Q: A phenylalanine sits in a loop at the binding site of this target, a DUF1934 domain-containing protein. How does the starting minibinder meet it?

Target: MRLGKFFVKINLQTEIDDGHDCQQTLVDAKGELIQTERQTVIRFNEVIDQQPDVATMVTIKSDQIAIKRSGGVEMVQQFRPKQITETIYRHQFGSIRMETQTQDFYYRPMTANGSAELKLNYRTKLDGEEERTHKLLLTIKEDNQ

Starting binder: GMKKLKKLIKRINLLVKFKKVRERVKEILENFAEKGLSKEDEKFLEKFFKVYPALKKEFEEAKEEVEEE

Backbone model:
């Protein structure tokens, strides 16, 4: 793996499933990736209709992942294997208590080929009731413009 | 046609996390094809699409499809 700071192009694909319907979302963004021996931090802004809407920071450690969102949404979601974690999802419409159950994750760090990849599978429960299954694929390419 | 409107309702059902907001928008859209939009509905949708601007384009496309019939 290559240590250091990289400017990157990010493709974020998410799939959300409630057992009846399945929906996908796609985000393309530019950002930065900082890879150390202990952790990787990825920062990018989601762009919706010509404006950044949410600033996202993903922190990846060997035993857990955290995703922080700020701006139009405020939350810190923690993914720890074999644990249920809880966060408050804050929005102008109100707040939701979200439970997260991590199924698995896989991270391939930035390598000589200039790419990195995060796969994350998890379930959520909203306000103790609504359950959803999520698949997240974050594809990262070094941006050497 | 109502294909795009039904697709949009399914997307809202999964993507919008706030139950009261989700149900309100779904009700507005489910009644739209037969009853149109009230002034109150239009105001709510304006606020909703400020939060979910990507869904606004899908709504406009669904609205056009409904109006063509």
């Amino acid at each position: 793996m290559r240590l250091g700071k990289f400017f990157v192009k990010i493709n974020l694909q998410t799939e959300i499933d409630d057992g009846h319907d399945c929906q996908q979302t796609l985000v393309d963004a530019k950002g930065e990736l900082i890879q150390t021996e202990r952790q990787t931090v990825i920062r990018f802004n989601e762009v919706i209709d010509q404006q950044p809407d949410v600033a996202t920071m993903v922190t990846i450690k060997s035993d857990q992942i955290a995703i922080k969102r700020s701006g139009g949404v405020e939350m810190v979601q923690q993914f720890r294997p074999k644990q249920i974690t809880e966060t408050i999802y804050r929005h102008q419409f109100g707040s939701i208590r979200m439970e997260t159950q991590t199924q698995d994750f896989y991270y391939r760090p930035m390598t000589a080929n200039g790419s990195a990849e995060l796969k994350l599978n998890y379930r959520t429960k909203l306000d103790g009731e609504e359950e959803r299954t999520h698949k997240l694929l974050l594809t990262i390419k070094e941006d050497n413009q | 046609g109502m294909k795009k409107l039904k697709k949009l309702i399914k997307r809202i059902n999964l993507l919008v996390k706030f139950k009261k907001v989700r149900e309100r928008v779904k009700e507005i859209l489910e009644n739209f094809a037969e009853k149109g939009l009230s002034k109150e509905d239009e105001k709510f949708l304006e606020k909703f699409f400020k939060v979910y601007p990507a869904l606004k384009k899908e709504f406009e496309e669904a609205k056009e499809e409904v109006e063509e019939e």

A: That is target Phe93, contacted by binder Phe18, Val21 and Val51, while the binder's first helix lies against target Gln23 and Thr25. All structures and binding effects here are computed predictions, not measurements. Each mutant carries swaps in the binder and is compared with the template, the best design so far.

Q: What about L15F and V51Y? Leu15 touches target Thr25, and Val51 touches target His91, Gln92 and Phe93.

A: This mutant ranks higher and becomes the template. Phe15 additionally reaches target Ile16, Gln23, Asp49 and Gln50. Tyr51 keeps valine's partners and adds a backbone hydrogen bond with target Gln51. The rings probably fill more of the interface, though either could explain the gain.

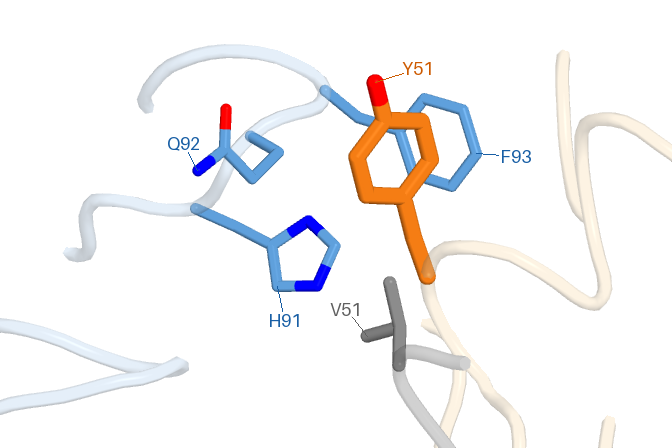
V51Y, with the old side chain gray, the new one orange, and target His91, Gln92 and Phe93 blue. In every panel, a dashed line is a polar contact in that particular model; only those that persist from model to model count as bonds in the text.

Q: And K10L with R22Q? Lys10 rests against target Asp21, and Arg22, in helix 2, forms a salt bridge with target Glu130.

A: It ranks far lower, with no reliable placement on the target. Both swaps remove positive charges beside acidic residues, which may be the cost.

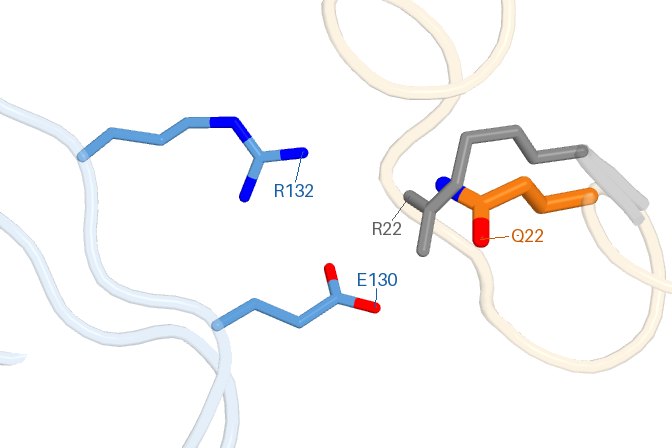
R22Q beside target Glu130 and Arg132.

Q: How do K10R and L14D fare? Lys10 meets target Asp21, while Leu14, also in helix 1, covers target Asp18, Asp21, Cys22 and Gln23.

A: Predicted binding is greatly reduced, and the binder's position is uncertain. Asp14 would plausibly repel the target's aspartates, although K10R is not tested separately.

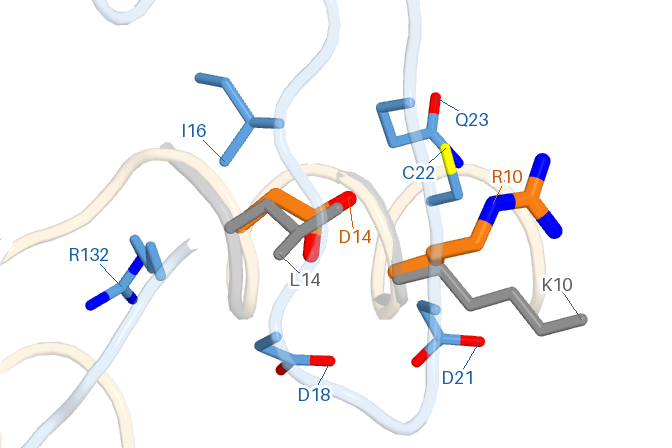
L14D and K10R laid onto the template's pose, near target Asp18, Asp21 and Gln23.

Q: What follows from R11E and F48K? Arg11 hydrogen-bonds to target Gln50, and Phe48, in helix 3, leans on target Phe93.

A: The mutant scores far below the template and yields no dependable complex. Reversing a charge near an acidic surface could hurt, as could replacing aromatic packing with lysine.

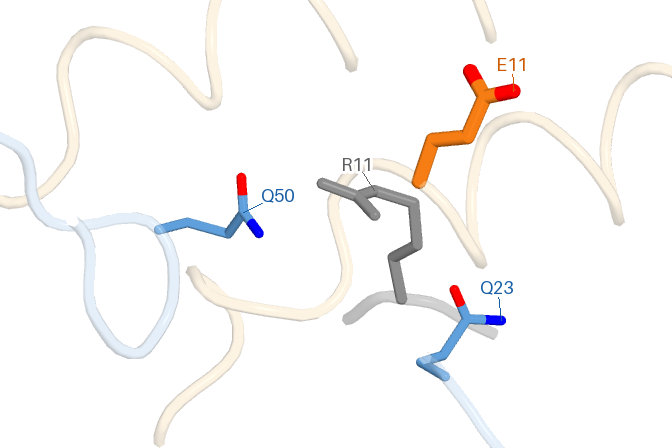
R11E laid onto the template's pose, near target Gln23 and Gln50.

Q: And K17Q with Y51F? Lys17, in a loop, pairs with target Asp49 and touches target Tyr89, Met98 and Leu126. Tyr51 lies along the target's Phe93 loop.

A: It ranks far worse, without a trustworthy arrangement. The missing salt bridge is a reasonable suspect, but the tyrosine hydroxyl disappears too.

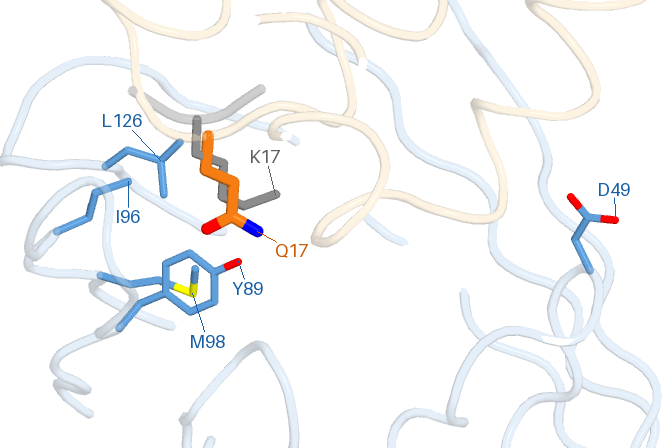
K17Q among target Asp49, Tyr89, Met98 and Leu126.

Q: What about L14R and V21F? Leu14 sits by target Asp18 and Asp21, and binder Val21, in helix 2, touches target Phe93.

A: This one ranks much lower, and its docking is unresolved. Despite the nearby acids, arginine may fit poorly, or the new ring may crowd the interface.

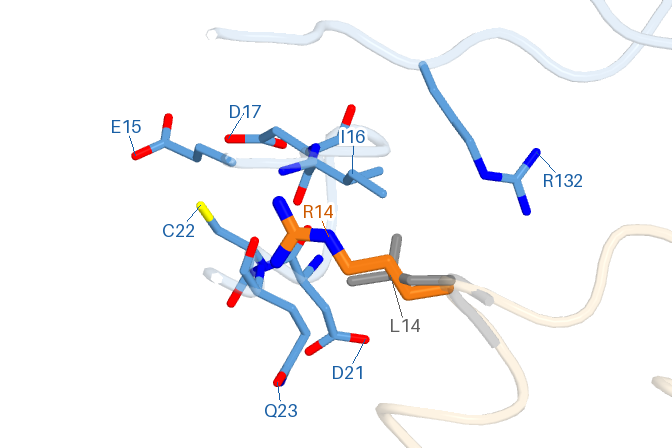
L14R laid onto the template's pose, near target Ile16, Asp21 and Arg132.

Q: How about F18G and Y52H, both in loops? Phe18 contacts target Tyr89, His91 and Phe93 through Ile96, while Tyr52 meets target Gln51, His91 and Phe93.

A: Predicted binding is sharply reduced, and no convincing complex emerges. Glycine presumably leaves a cavity and loosens the loop, and His52 may add to the loss.

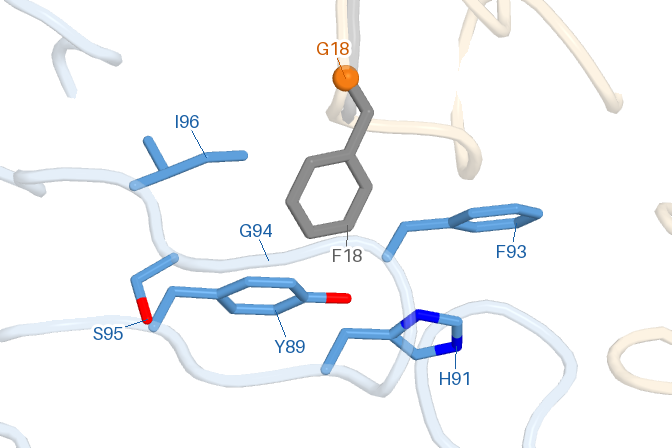
F18G laid onto the template's pose, near target Tyr89, His91, Phe93 and Ile96.

Q: And L14A with F15V? Leu14 spans target Asp18 and Asp21 through Gln23, and Phe15 reaches target Ile16, Gln23, Thr25, Asp49 and Gln50.

A: The pair scores below the template. Ala14 packs only against target Gln23, and Val15 only against target Asp49 and Gln50. These smaller side chains seem to cover too little of the target's strands.

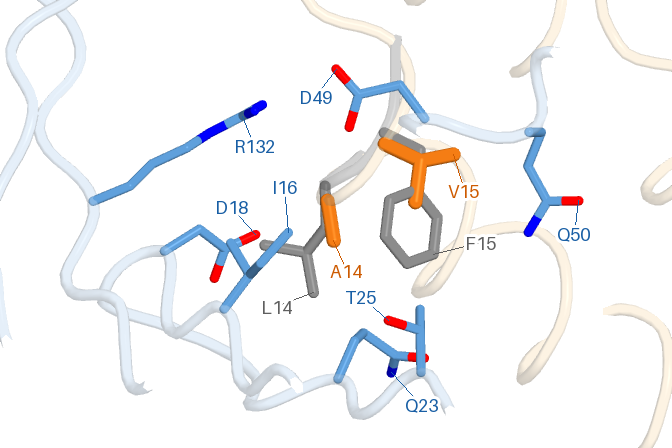
L14A and F15V with target Ile16, Gln23, Asp49 and Gln50.

Q: What do K17L and Y51W do? Lys17 has its salt bridge to target Asp49, and Tyr51 touches target His91 through Phe93.

A: The mutant ranks worse. Trp51 gains contacts, including a hydrogen bond to target Gln92. Leu17 retains target Tyr89 and Leu126 but loses the salt bridge, and binder Phe15 leaves target Asp49 and Gln50. Those losses may outweigh the additions.

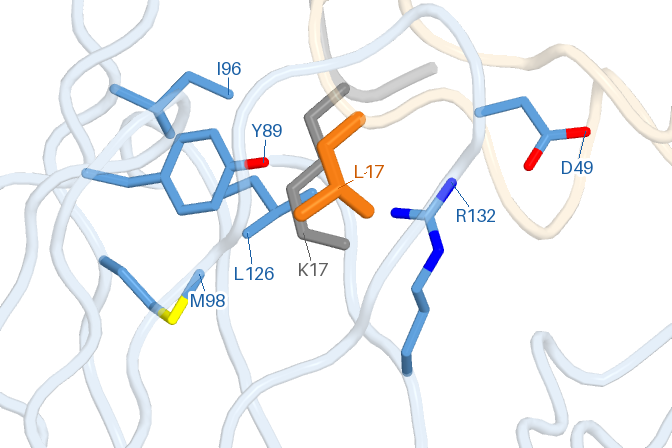
K17L near target Asp49, Tyr89, Leu126 and Arg132.

Q: And V21F with Y51I, where both old residues touch target Phe93?

A: Predicted binding is reduced. Phe21 finds no new partner, Ile51 loses target Gln51 and Gln92, and binder Phe48 separates from target Phe93. Both mutants containing V21F rank lower, suggesting crowding, but neither isolates it.

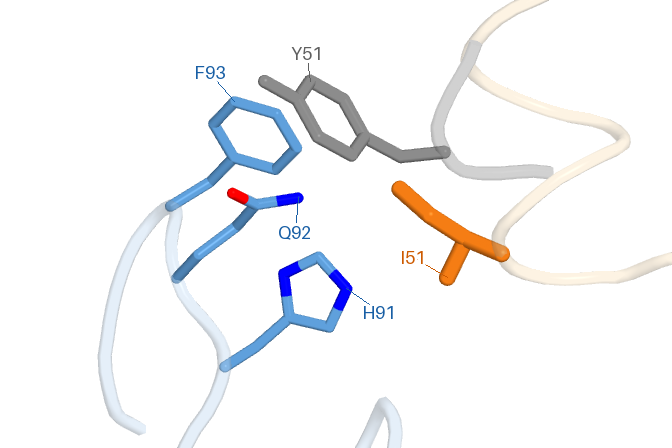
Y51I against target His91, Gln92 and Phe93.

Q: What about R11T and L14T? Arg11 hydrogen-bonds to target Gln50, and Leu14 lies over the target's Asp18 and Gln23 patch.

A: Predicted binding is essentially unchanged, so the template stays. Thr11 only grazes the target, while Thr14 meets target Ile16 and Gln23 and hydrogen-bonds to target Asp18. That may offset the losses, and Arg11 appears dispensable here.

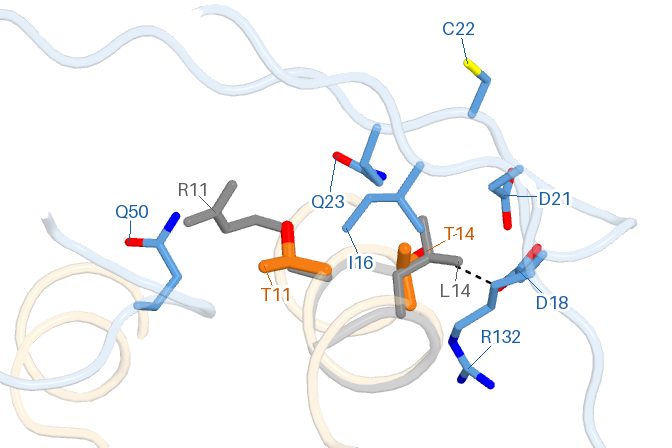
L14T and R11T with target Ile16, Asp18, Gln23 and Gln50.

Q: How do L14I and K19Y compare? Leu14 occupies that same patch, and Lys19, in helix 2, forms a salt bridge with target Glu129.

A: The mutant scores above the template and replaces it. Ile14 keeps leucine's partners and adds target Ile16, and binder Lys10 gains a salt bridge to target Asp21. Tyr19 gives up its bridge and merely brushes target Glu130. Isoleucine's branched shape is the likelier contributor, though that is an inference.

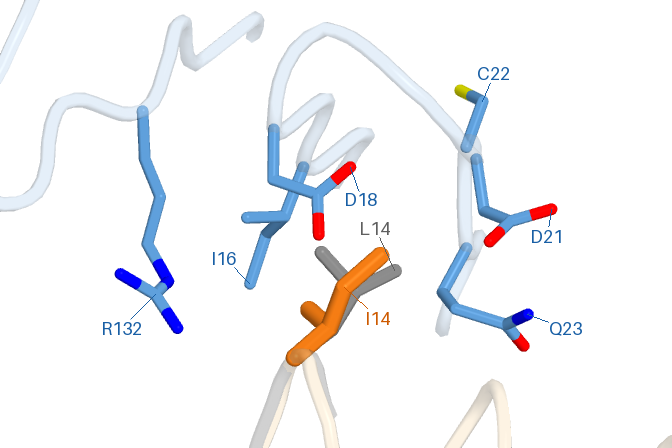
L14I among target Ile16, Asp18, Asp21, Cys22 and Gln23.

Q: And F18H with Y19K? Phe18 sits among target Tyr89, His91, Phe93 and Ile96, while Tyr19 hardly reaches target Glu130.

A: It ranks better, and both swaps carry forward. His18 preserves most of the ring contacts and hydrogen-bonds to the backbone of target Gly94. Lys19 recovers its salt bridge with target Glu129. Either polar interaction could account for the gain.

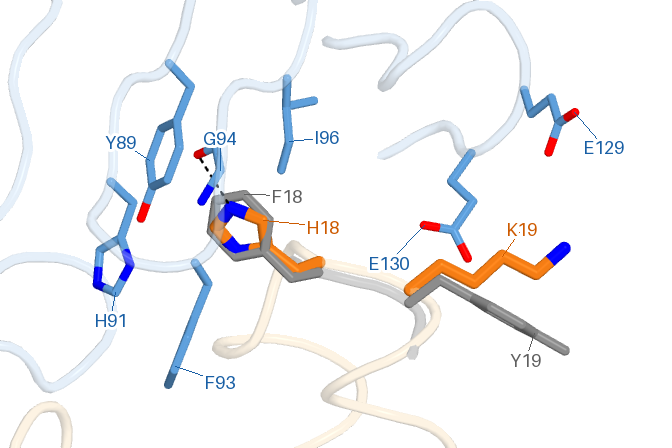
F18H and Y19K with target Tyr89, Phe93, Gly94 and Glu129.

Q: What about K17R and V25I? Lys17 contacts target Asp49, Tyr89, Met98 and Leu126, and Val25, in helix 2, has no consistent target partner.

A: Predicted binding is improved, making this the template. Arg17 keeps the salt bridge but loses target Met98, Ile25 still lacks a partner, and binder Tyr52 gains a hydrogen bond to target Gln51. The contacts do not clearly explain the improvement.

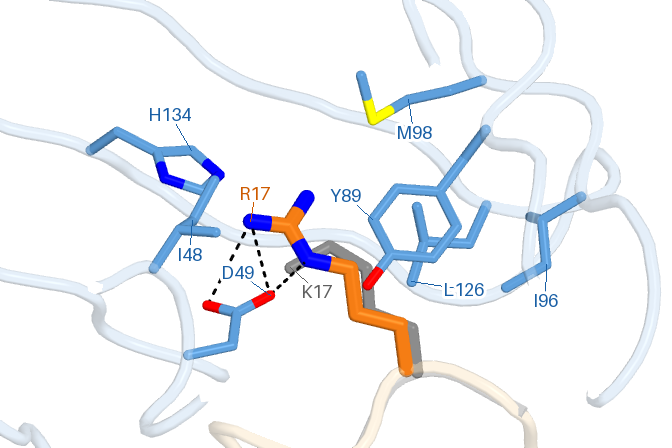
K17R near target Asp49, Tyr89, Met98 and Leu126.

Q: And K47L with P53N? Lys47, in helix 3, lies against target Phe93, and Pro53, in helix 4, against target Pro52.

A: This mutant ranks far lower and cannot be placed reliably. Proline may hold the start of its helix in shape, or leucine may disturb the packing around target Phe93.

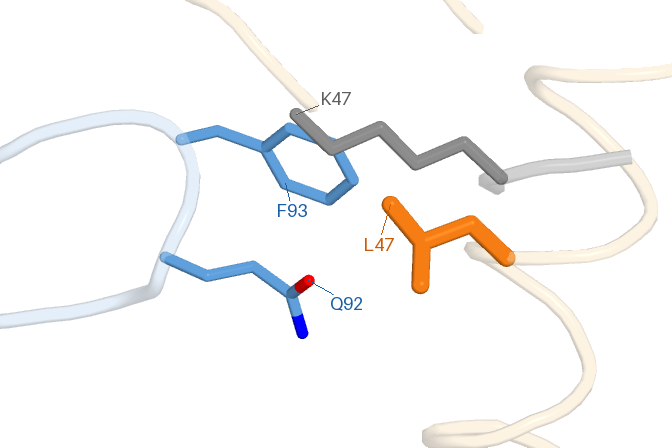
K47L beside target Gln92 and Phe93.

Q: What happens with F15L and H18F? Phe15 touches target Gln23, Thr25, Asp49 and Gln50, and His18 hydrogen-bonds to target Gly94.

A: It scores far below the template. Leu15 makes only glancing contact, Phe18 packs without the hydrogen bond, and the salt bridges to target Asp21 and Asp49 vanish. Leucine may be too small to brace helix 1, but the effects of the swaps cannot be separated.

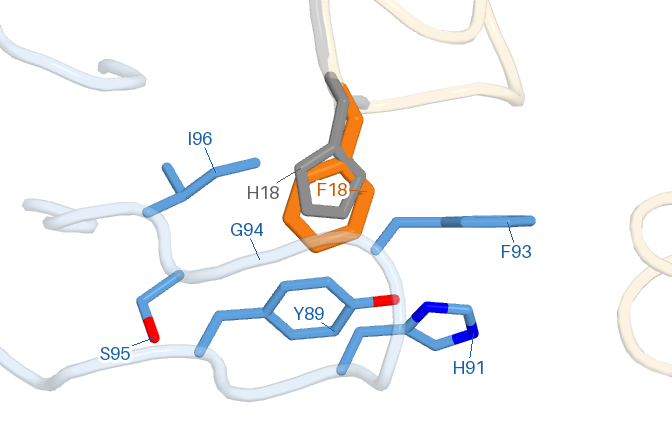
H18F among target Tyr89, His91, Phe93, Gly94 and Ile96.

Q: Which design ranks highest overall?

A: The template carrying L14I, L15F, K17R, F18H, V25I and V51Y. It ranks far above the start, and its interface is predicted with confidence.

Final binder: GMKKLKKLIKRINIFVRHKKVRERIKEILENFAEKGLSKEDEKFLEKFFKYYPALKKEFEEAKEEVEEE

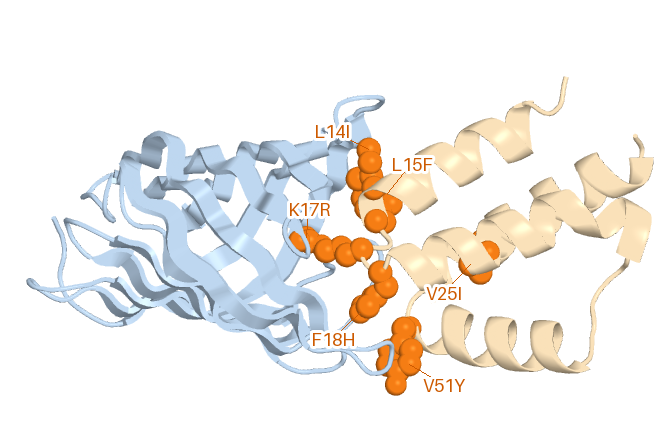
The final complex, with the target pale blue, the binder pale orange and side chains that differ from the start as orange spheres.

Q: What does this target want from a binder?

A: The predictions favor isoleucine at binder position 14 and phenylalanine at 15, covering the target's strands around Gln23. They favor a ring at 18, with histidine also able to hydrogen-bond to target Gly94. Target Phe93 is best surrounded by binder Val21, Lys47, Phe48, Tyr51 and Tyr52, with binder Pro53 retained nearby. Positive side chains at binder positions 10, 17 and 22 suit target Asp21, Asp49 and Glu130, respectively.

Because the swaps come in pairs, single-position lessons remain tentative. Still, the predictions argue against a charge at binder position 14, an acid at 11, small side chains at 15 or 18, extra bulk at 21, and removing the positive charges that meet those target acids.